# Shaping an antibody against an HD domain protein

The starting design is an antibody Fv, a heavy and a light variable domain, set against an HD domain-containing protein from Pseudomonadota. The target sequence may represent just one domain of that protein.

Target: MSLLAKLTDIYEGRATRAYGLTDVHQLAHALQSAELAAEAGESPALILAALLHDVGHMVHELGEDPARAGVDDRHEDLGADWLAQHFPRQVSEPVRLHVAAKRYLCATEPGYTELLSEDSIRSLALQGGPMSAEECTDFRTRPFVEEALRLRRYDDAAKDPNRQTRRFGEFMAAYGALFLRIAAPPLAV

Starting design: VH: EVQLQQPGPVLVKPGASVRMSCKASGYISIFSYSNWVKQSHGKSLEWIGIILPHQPRAKYNQKFKGKATLTVDTSSSTAYMELNSLTSEDSAVYYCTRHPGGYGPYQQPRYWGQGTSVTVSS VL: DVVLTQTPLSLPVNIGDQASISCKSTKSLVNVSGITFFDWYLQKPGQSPQLLIYLVSKLASGVPDRFSGSGSGTDFTLKISRVEAEDLGVYYCFQQGVPQTFGSGTKLEIK

Backbone model:
Amino acid sequence: MSLLAKLTDIYEGRATRAYGLTDVHQLAHALQSAELAAEAGESPALILAALLHDVGHMVHELGEDPARAGVDDRHEDLGADWLAQHFPRQVSEPVRLHVAAKRYLCATEPGYTELLSEDSIRSLALQGGPMSAEECTDFRTRPFVEEALRLRRYDDAAKDPNRQTRRFGEFMAAYGALFLRIAAPPLAV
Amino acid sequence: EVQLQQPGPVLVKPGASVRMSCKASGYISIFSYSNWVKQSHGKSLEWIGIILPHQPRAKYNQKFKGKATLTVDTSSSTAYMELNSLTSEDSAVYYCTRHPGGYGPYQQPRYWGQGTSVTVSS
Amino acid sequence: DVVLTQTPLSLPVNIGDQASISCKSTKSLVNVSGITFFDWYLQKPGQSPQLLIYLVSKLASGVPDRFSGSGSGTDFTLKISRVEAEDLGVYYCFQQGVPQTFGSGTKLEIK
């Protein structure tokens, strides 16, 4: 089974589960994140990163439990590590940083925390809370920080029950196939 | 440079509604918050509310809940405020503002329109 | 809600004088990350407000260095080392929380 087919099965399989209103919400959230990024004119890499930014929750079917008793589930690290096996850093690293981007915006943008969803607020405390001044300075120096900050805003905005989007397979056909053909590492410089 | 264009003075009767626009020109981030601010003659500035263009959620100063409604048309880069059930106490200059939309502590109202004077008169 | 109290409300000066404006907040404006979200605006006659100073002490682009800001927690000060005619107008302190709030204003005018 191709990687594209495997991803499509995971995302669309979760959307078809009658019990999983959360799964339907997760697919809709992924599609809205990608559509917002596309509407903003983002690169194909960042559009794909937006589509797949929560993939770490879905690879959880590999037998890992939900966050252990008050422990951050680190889905951004799990998802980014998985993406890095198949896609270039332009896809994986914004995903890795998108939770840190939340912590940064909570520290640096007044009112941001009050606009977060209930789930995002609840997970913020587990993830370390708003960044300290020292953490903010360090974060700004990280590669792909600007992409991660833009991704985070698409993530935050992708909670509109009335938003229409393309289907998952359409996004993967448009963006996924391009990166799989170039996913082989370039020659070392 | 970002510029915010607001309509000129408006004269309205008590009990009516008014909807005013704020059109942005130049580059503005889709993450630039839109605010509205009231200035009554001889009085200080009062924040009315804030809306993020790509999220159809607004937050209001409690004083203006039910009085003001904020919306944004992202395709035209235009923010709107509607004031309803106007009284003489709503006579004021109304400013629209936008944040710069950057990634840091520099997120206060940076760009201001020239203001729309609203006069409520019988 | 955070209330910002400015003193004085009117400040008559001669050109070339020093000027000092105080703003006091009912709550500390330092967030959990150690950042103080406090700004100053100037509204010149017939104009909309313009940003002068952000984050307590940082000058906005194009603002002359005769302006300075200082303060901590709840007490803040704007100073003008040498007033010029273009500095006349109403000065507002501002805090960026939700709800956002402005001070009552200090009118800087020629004596």
């Amino acid at each position: 089974m191709s990687l594209l087919a495997k991803l499509t099965d995971i995302y669309e399989g979760r959307a078809t589960r009658a019990y999983g209103l959360t799964d339907v919400h997760q697919l809709a959230h992924a599609l809205q994140s990608a559509e917002l990024a596309a509407e903003a004119g983002e690169s194909p890499a960042l559009i794909l990163a937006a589509l797949l930014h929560d993939v770490g929750h879905m690879v959880h079917e590999l037998g890992e439990d939900p966050a252990r008793a008050g422990v951050d589930d680190r889905h951004e690290d799990l998802g980014a590590d998985w993406l890095a096996q198949h896609f270039p850093r332009q896809v994986s690293e914004p995903v890795r940083l998108h939770v840190a981007a939340k912590r940064y915006l909570c520290a640096t943008e007044p009112g941001y925390t009050e606009l977060l969803s209930e789930d995002s607020i609840r997970s913020l405390a587990l993830q370390g809370g708003p960044m300290s001044a020292e953490e903010c300075t360090d974060f700004r120096t990280r590669p792909f920080v600007e992409e991660a900050l833009r991704l985070r805003r698409y993530d935050d905005a992708a909670k509109d029950p009335n938003r229409q989007t393309r289907r998952f397979g359409e996004f993967m056909a448009a963006y996924g196939a391009l990166f799989l053909r170039i996913a082989a590492p370039p020659l070392a410089v | 440079e970002v510029q915010l264009q607001q309509p000129g003075p408006v004269l309205v009767k008590p009990g009516a509604s008014v909807r005013m626009s704020c059109k942005a020109s130049g580059y503005i981030s889709i993450f630039s918050y839109s605010n509205w601010v009231k200035q009554s003659h001889g009085k200080s500035l009062e924040w009315i509310g804030i809306i993020l263009p790509h999220q159809p959620r607004a937050k209001y100063n409690q004083k203006f809940k039910g009085k003001a409604t904020l919306t944004v048309d992202t395709s035209s880069s235009t923010a709107y405020m509607e004031l309803n059930s106007l009284t003489s106490e709503d006579s004021a200059v109304y400013y629209c503002t936008r944040h710069p939309g950057g990634y840091g502590p520099y997120q206060q109202p940076r760009y201001w329109g020239q203001g729309t004077s609203v006069t409520v008169s019988s | 809600d955070v209330v910002l109290t400015q003193t004085p409300l009117s400040l008559p000066v001669n050109i070339g004088d020093q000027a000092s404006i105080s703003c006091k907040s009912t709550k500390s404006l330092v967030n959990v990350s150690g950042i103080t979200f406090f700004d100053w605006y100037l509204q010149k006659p017939g104009q909309s407000p313009q940003l002068l100073i952000y984050l307590v002490s940082k000058l906005a682009s194009g603002v002359p260095d005769r302006f300075s800001g200082s303060g901590s927690g709840t007490d803040f000060t704007l100073k003008i080392s040498r007033v010029e005619a273009e500095d006349l107008g109403v000065y507002y302190c501002f805090q960026q929380g939700v709800p956002q709030t402005f001070g009552s204003g200090t009118k800087l005018e020629i004596k």

Residues are numbered sequentially along each chain, without an antibody numbering scheme. Every structure here is a model, and every gain, loss or lack of change is a computational estimate rather than a measurement.

Heavy I30 and F31 rest against the target helix carrying R150, R153 and Y154. Heavy Y33 hydrogen-bonds to target E109 and packs against target L115, while heavy R57 and K59 reach the backbone of target L115 and E114. The light chain's CDR-L1 spans target A107 to P110 and P130 to A133, and its CDR-L3 touches target P110 and E114.

Each step edits the incumbent, the best design so far, and is compared with it.

## Step 1: Light Q96S and V98Y

Light Q96S and V98Y, both in CDR-L3, are expected to make little difference. The smaller serine still touches target P110, and the tyrosine takes over valine's packing against target E114. Heavy R57 gains a backbone hydrogen bond to target L116, but the incumbent stays.

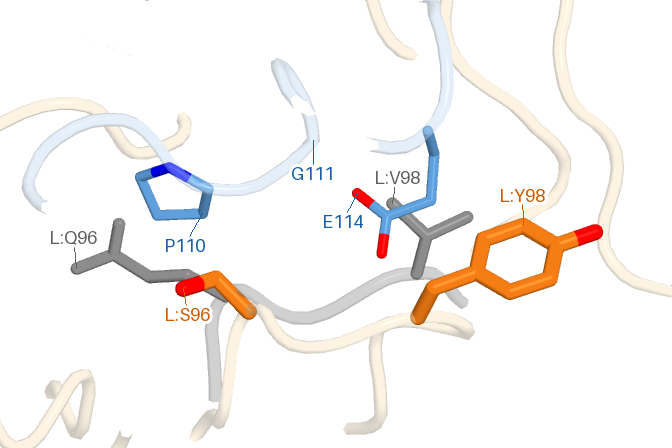
Light Q96S and V98Y near target P110, G111 and E114, with old side chains gray, new ones orange and target residues blue. The close-ups each come from a single predicted structure, whose polar contacts are dashed; some don't hold up in repeat predictions, and the text doesn't count them.

## Step 2: Heavy Y33F

Heavy Y33F, in CDR-H1, is expected to hurt badly. The tyrosine packs against target L115 and hydrogen-bonds to target E109, whereas the variant has no reliable pose. Phenylalanine lacks only the hydroxyl, which suggests that the bond to the carboxylate helps locate the antibody. The tyrosine is kept.

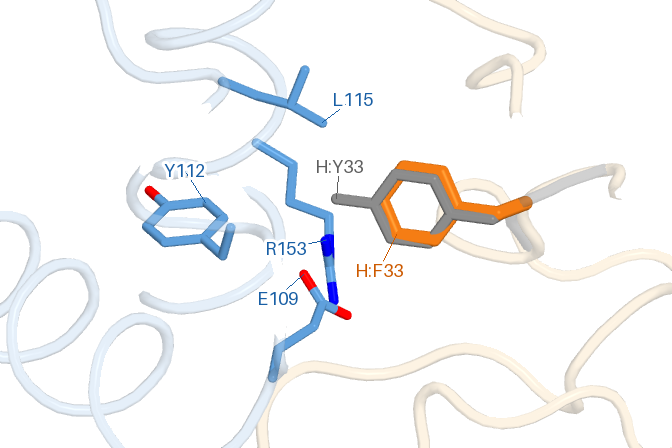
Heavy Y33F, laid onto the earlier pose, beside target E109, Y112, L115 and R153.

## Step 3: Heavy I30L and G102N

The predicted effect of heavy I30L with G102N is neutral. In CDR-H1, the differently branched leucine trades target Y154 for target A40. In CDR-H3, asparagine only grazes target R153, as glycine does. One hydrophobic contact seems to substitute for another, and neither edit is kept.

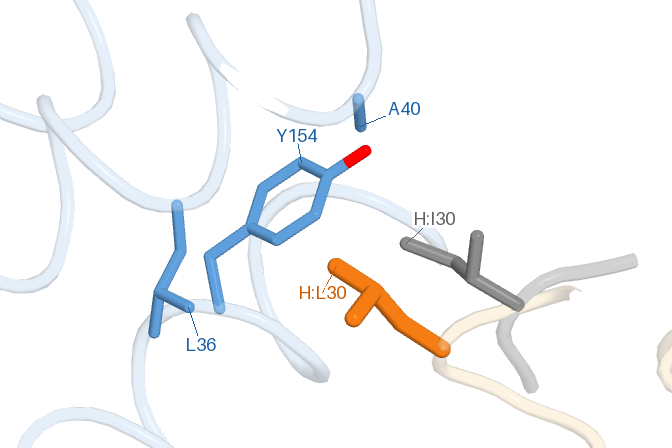
Heavy I30L among target L36, A40 and Y154.

## Step 4: Heavy H99Q and G101A

Heavy H99Q and G101A are expected to help, and the pair becomes the incumbent. Neither CDR-H3 position holds a steady target contact before or after, and light S33 loses its packing against target A107, so contacts do not explain the gain. Alanine may restrict the loop's flexibility, but the edits are not tested separately.

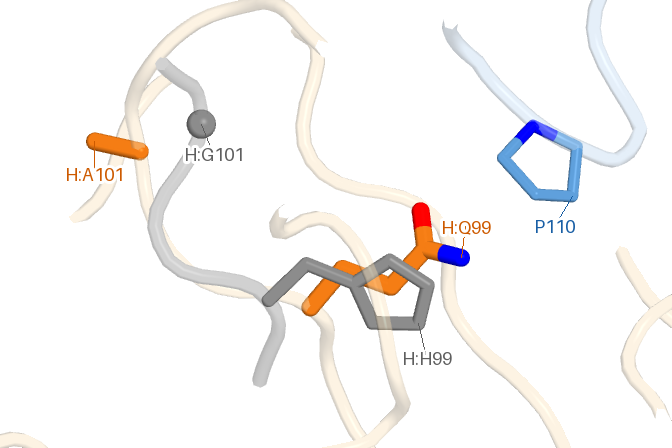
Heavy H99Q and G101A, with target P110.

## Step 5: Light S33W and F37I

Together, light S33W and F37I are expected to hurt severely. In the incumbent's CDR-L1, the serine hydrogen-bonds to the backbone of target M131 and touches target S132, while the phenylalanine covers target T108 and P110. The variant cannot be placed with confidence. Tryptophan may crowd a tight site, or isoleucine may fail to replace the ring's broad face. Both edits are dropped.

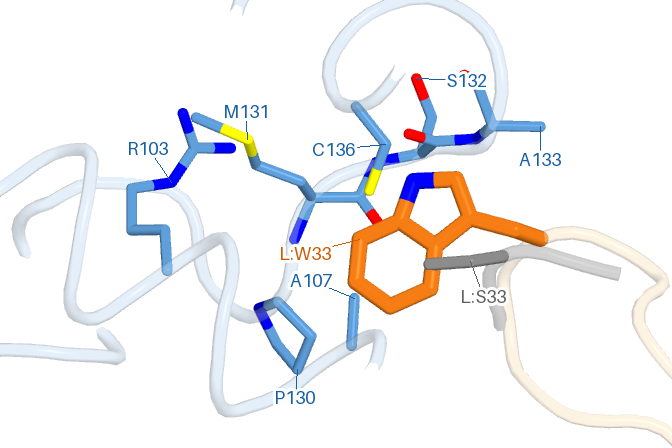
Light S33W, laid onto the earlier pose, near target A107 and P130 to A133.

## Step 6: Heavy G104L and Q107R

Heavy G104L and Q107R, in CDR-H3, are expected to help and are carried forward. Where glutamine packs against target E109, arginine forms a salt bridge, although it also approaches the like charge of target R153. Heavy position 104 stays marginal, brushing target E109 and R153 instead of Y104 and T108.

The pose shifts too: heavy P105 meets target E109, and the backbone of heavy Y103 bonds to target R153. The salt bridge is a plausible contributor, but cannot be separated from the leucine or the movement.

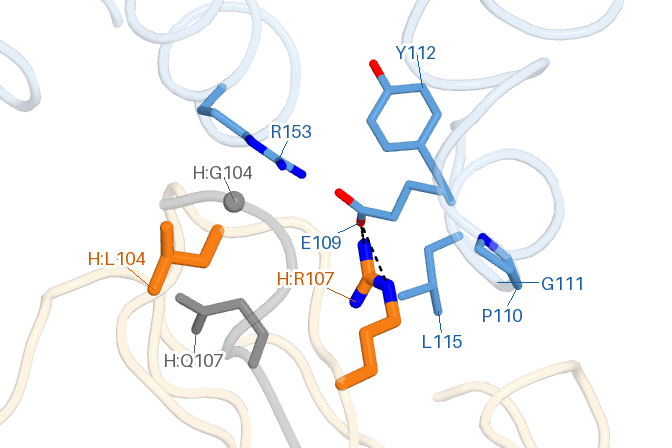
Heavy Q107R and G104L near target E109, P110 and R153, with the old binder laid onto the new pose.

## Step 7: Heavy Q55T and light V98Y

Combining heavy Q55T with light V98Y is expected to hurt greatly, so the incumbent stands. Its CDR-H2 glutamine hydrogen-bonds to the backbone of target D156 and packs against target A157, while its valine touches target G111 and E114. The variant has no dependable pose. Threonine may be too short for that bond, or the tyrosine tolerated in step 1 may fit the shifted pose poorly.

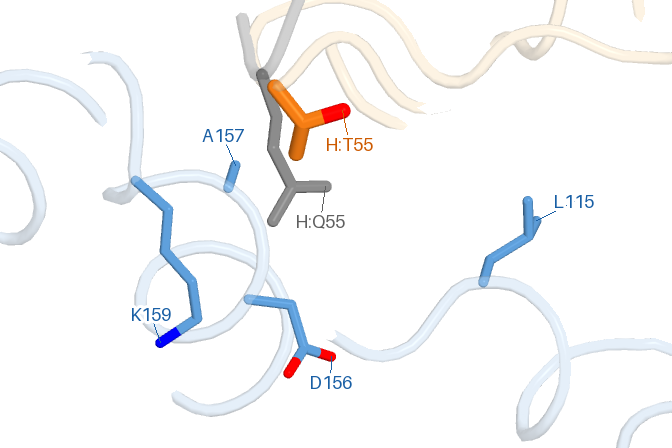
Heavy Q55T beside target L115, D156, A157 and K159.

## Step 8: Heavy Q55T and R107E

Heavy Q55T paired with R107E is expected to help, giving a new incumbent. Threonine gives up the backbone bond but packs against target D156 and A157. Glutamate has no steady target contact, so the salt bridge to target E109 and the close approach to target R153 both disappear. The pose moves again, and heavy Y33 gains a hydrogen bond and packing with target E109.

The salt bridge is evidently dispensable, and removing the arginine may free that carboxylate for the tyrosine. Q55T is also not harmful in every setting.

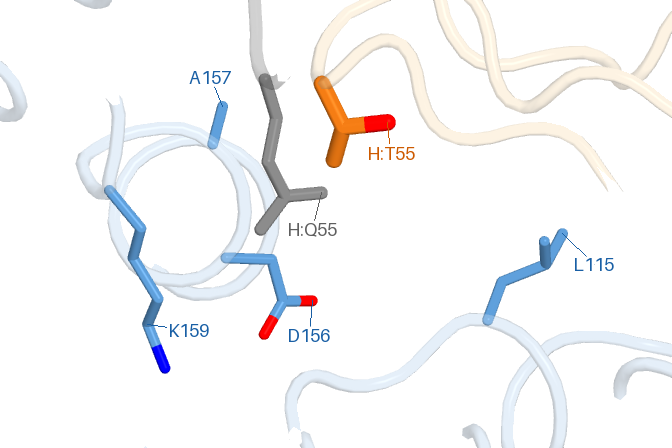
Heavy Q55T, shown with target L115, D156, A157 and K159.

## Step 9: Heavy L52Q

On its own, heavy L52Q is expected to help, and it joins the incumbent. The CDR-H2 leucine scarcely reaches target L115, whereas glutamine packs against it. Heavy Y33 also gains target G111, though heavy H54 loses a backbone bond to target R153. Glutamine's longer, flexible chain may simply reach better, since even a polar residue can offer methylene groups to a hydrophobic neighbour.

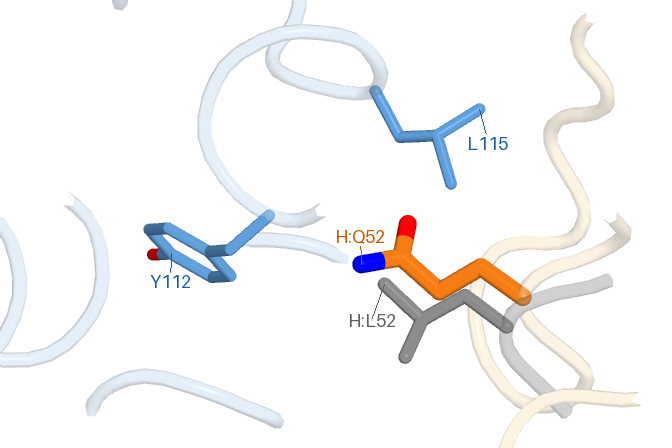
Heavy L52Q next to target Y112 and L115.

## Step 10: Light S33A

Light S33A is expected to neither help nor hurt, and is not kept. Without the hydroxyl, the bond to the backbone of target M131 goes, and alanine sits against target T108 instead of S132. The pose shifts, bringing heavy I30 onto target R153 and Y154 while heavy Q52 leaves target L115. These exchanges seem to balance, making the serine's bond optional.

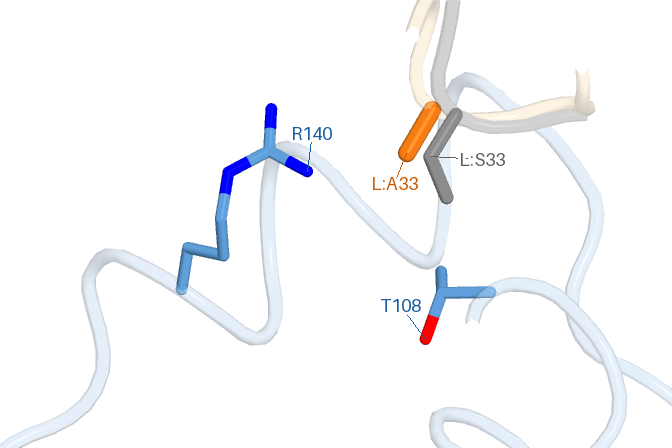
Light S33A with target T108 and R140, the old binder laid onto the new pose.

## Step 11: Heavy R57K and K59Y

No real change is expected from heavy R57K and K59Y in CDR-H2. Lysine keeps arginine's packing against target L115 but loses its hydrogen bonds to the backbone of target L115 and D156. Tyrosine turns a glancing contact with target E114 and L115 into proper packing, which may compensate. The incumbent remains.

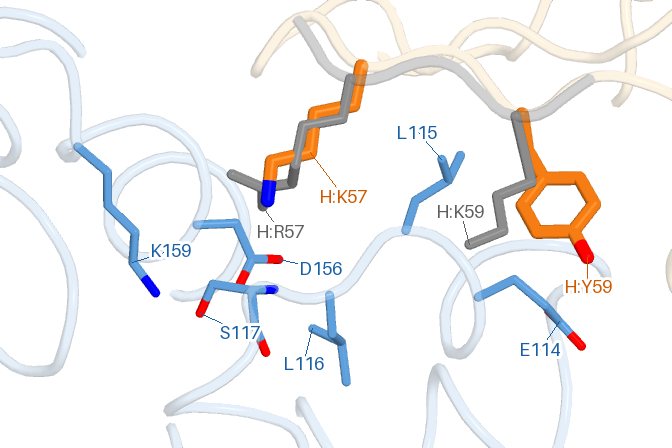
Heavy R57K and K59Y near target E114 to S117, D156 and K159.

## Step 12: Heavy L104I and light V32A

Heavy L104I with light V32A leaves the prediction about level. Isoleucine packs against target R140, which leucine only skims, while the shorter alanine nearly loses valine's contact with target P130. A small gain may offset a small loss, or neither may matter much. Neither edit goes forward.

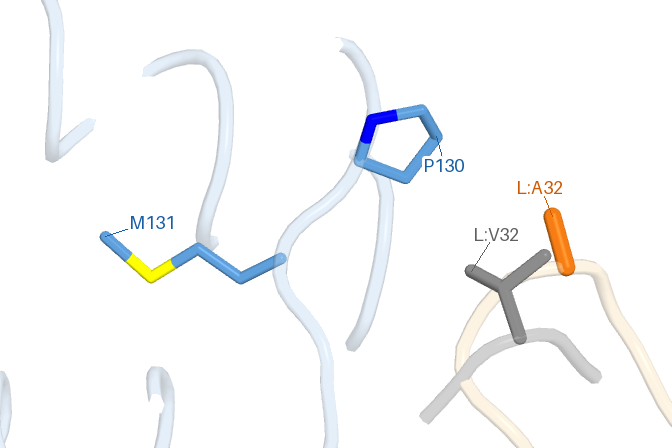
Light V32A beside target P130 and M131.

## Step 13: Heavy A58V and Q99R

Heavy A58V and Q99R are expected to have little net effect and are set aside. In CDR-H2, valine stays as peripheral to target L115 as alanine. Heavy Q99, which by now hydrogen-bonds to the backbone of target P110, gives way to an arginine that only packs there. Heavy K59 and P105 pick up target E114 and E109, perhaps covering the loss.

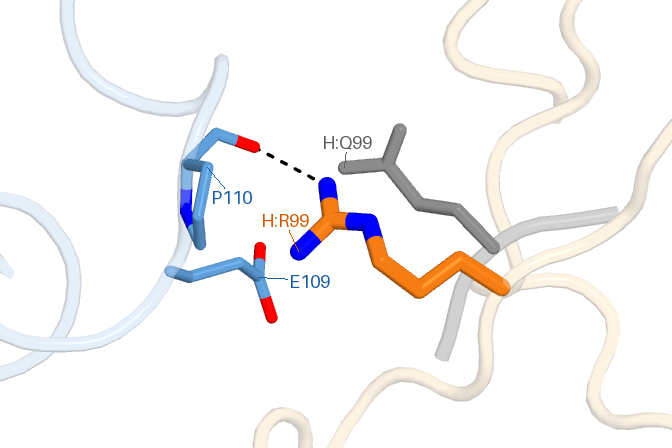
Heavy Q99R near target E109 and P110.

## Step 14: Light S33G and F37W

For light S33G and F37W, the expected result is a tie, and the incumbent holds. Glycine exchanges serine's contacts with target M131 and S132 for a backbone-to-backbone bond with target A107. Tryptophan keeps the ring contact with target P110 and hydrogen-bonds to the backbone of target T108. Unlike the step 5 pair, this one preserves a small residue and an aromatic one, which may explain the tolerance.

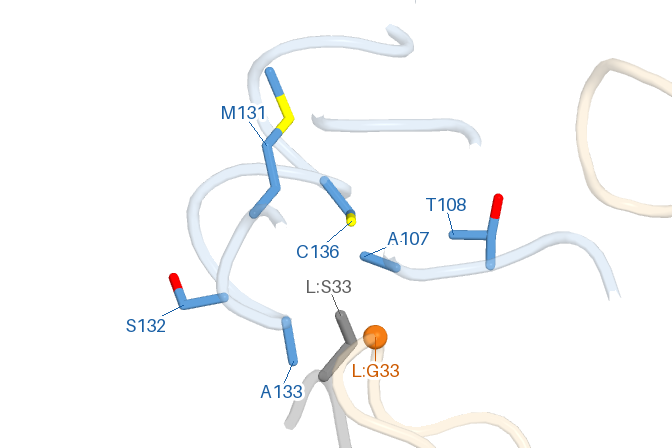
Light S33G among target A107, T108 and M131 to A133.

## Step 15: Light I35L and Q96N

Light I35L and Q96N are expected to leave things much as they are. Leucine in CDR-L1 packs against target T108 just as isoleucine does, and the shorter amide in CDR-L3 still reaches target P110. These conservative edits preserve both chemistry and partners, and are not adopted.

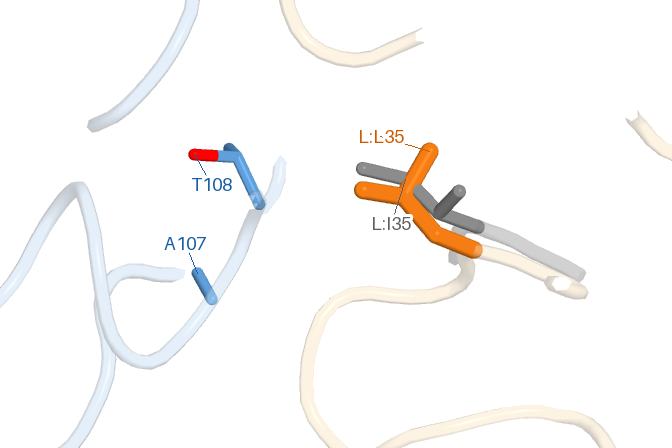
Light I35L beside target A107 and T108.

## Step 16: Heavy Y33F and T55I

Heavy Y33F with T55I is expected to hurt substantially and is discarded. Phenylalanine still packs against target E109, G111 and L115, but loses the hydrogen bond to E109 and the contact with target Y112. Isoleucine retains target A157 but not D156, and heavy R57 and Q99 lose bonds to the backbone of target D156 and P110. Isoleucine may share the blame, but step 2 points toward the missing tyrosine hydroxyl.

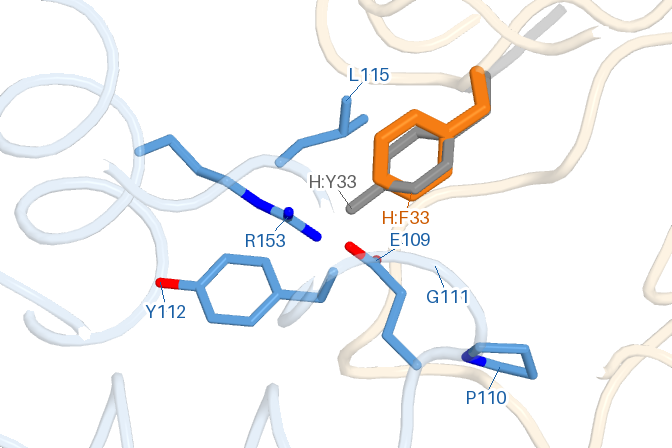
Heavy Y33F with target E109 to Y112, L115 and R153.

## Step 17: Heavy T55S and light V98T

Heavy T55S and light V98T are expected to hurt, so neither is kept. Serine, lacking threonine's methyl, touches target A157 but no longer D156. Light T98 keeps valine's packing against target E114 and adds a hydrogen bond to it. Meanwhile heavy R57 loses its bond to the backbone of target D156, and heavy Y33 loses target G111 and Y112. Those losses may outweigh the new bond, though neither edit is isolated.

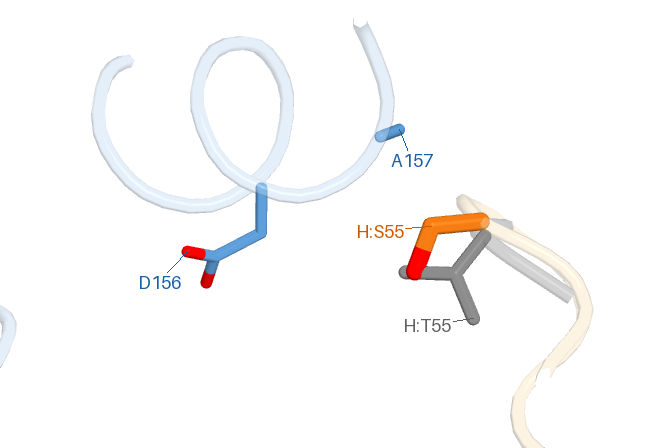
Heavy T55S beside target D156 and A157.

## What this target wants

The best design is the incumbent from step 9, predicted to be far better than the start and to have a confidently modelled interface. It carries heavy L52Q, Q55T, H99Q, G101A, G104L and Q107E, with the light chain unchanged.

Final design: VH: EVQLQQPGPVLVKPGASVRMSCKASGYISIFSYSNWVKQSHGKSLEWIGIIQPHTPRAKYNQKFKGKATLTVDTSSSTAYMELNSLTSEDSAVYYCTRQPAGYLPYEQPRYWGQGTSVTVSS VL: DVVLTQTPLSLPVNIGDQASISCKSTKSLVNVSGITFFDWYLQKPGQSPQLLIYLVSKLASGVPDRFSGSGSGTDFTLKISRVEAEDLGVYYCFQQGVPQTFGSGTKLEIK

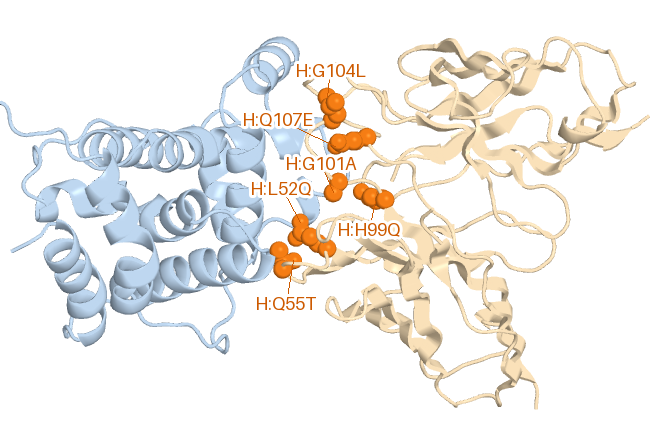
The whole final complex, with the target pale blue, the binder pale orange and side chains that differ from the start as orange spheres.

The predictions most clearly favor tyrosine at heavy 33, its ring against target G111, Y112 and L115 and its hydroxyl bonded to target E109. Both variants with phenylalanine there fare far worse. Heavy I50, Q52 and R57 also pack against target L115, and the gain from glutamine at heavy 52 is the only one traced to a single edit.

Along the target's R153 to A157 stretch, the favored design places heavy F31, H54 and T55. Threonine touches both target D156 and A157, whereas serine and isoleucine lose D156 in poorer designs, each with a second edit. In CDR-H3, heavy Q99 bonds to the backbone of target P110, and heavy Y103 packs against target R140, E146 and L149. Heavy 107 needs no salt bridge.

On the light chain, the predictions favor a small residue at 33 and an aromatic one at 37, over target T108 and P110, while 35 and 96 accept conservative edits. They argue against combining bulk at light 33 with loss of the ring at light 37, and against adding a peripheral hydrogen bond at the cost of packing around heavy Y33 and T55.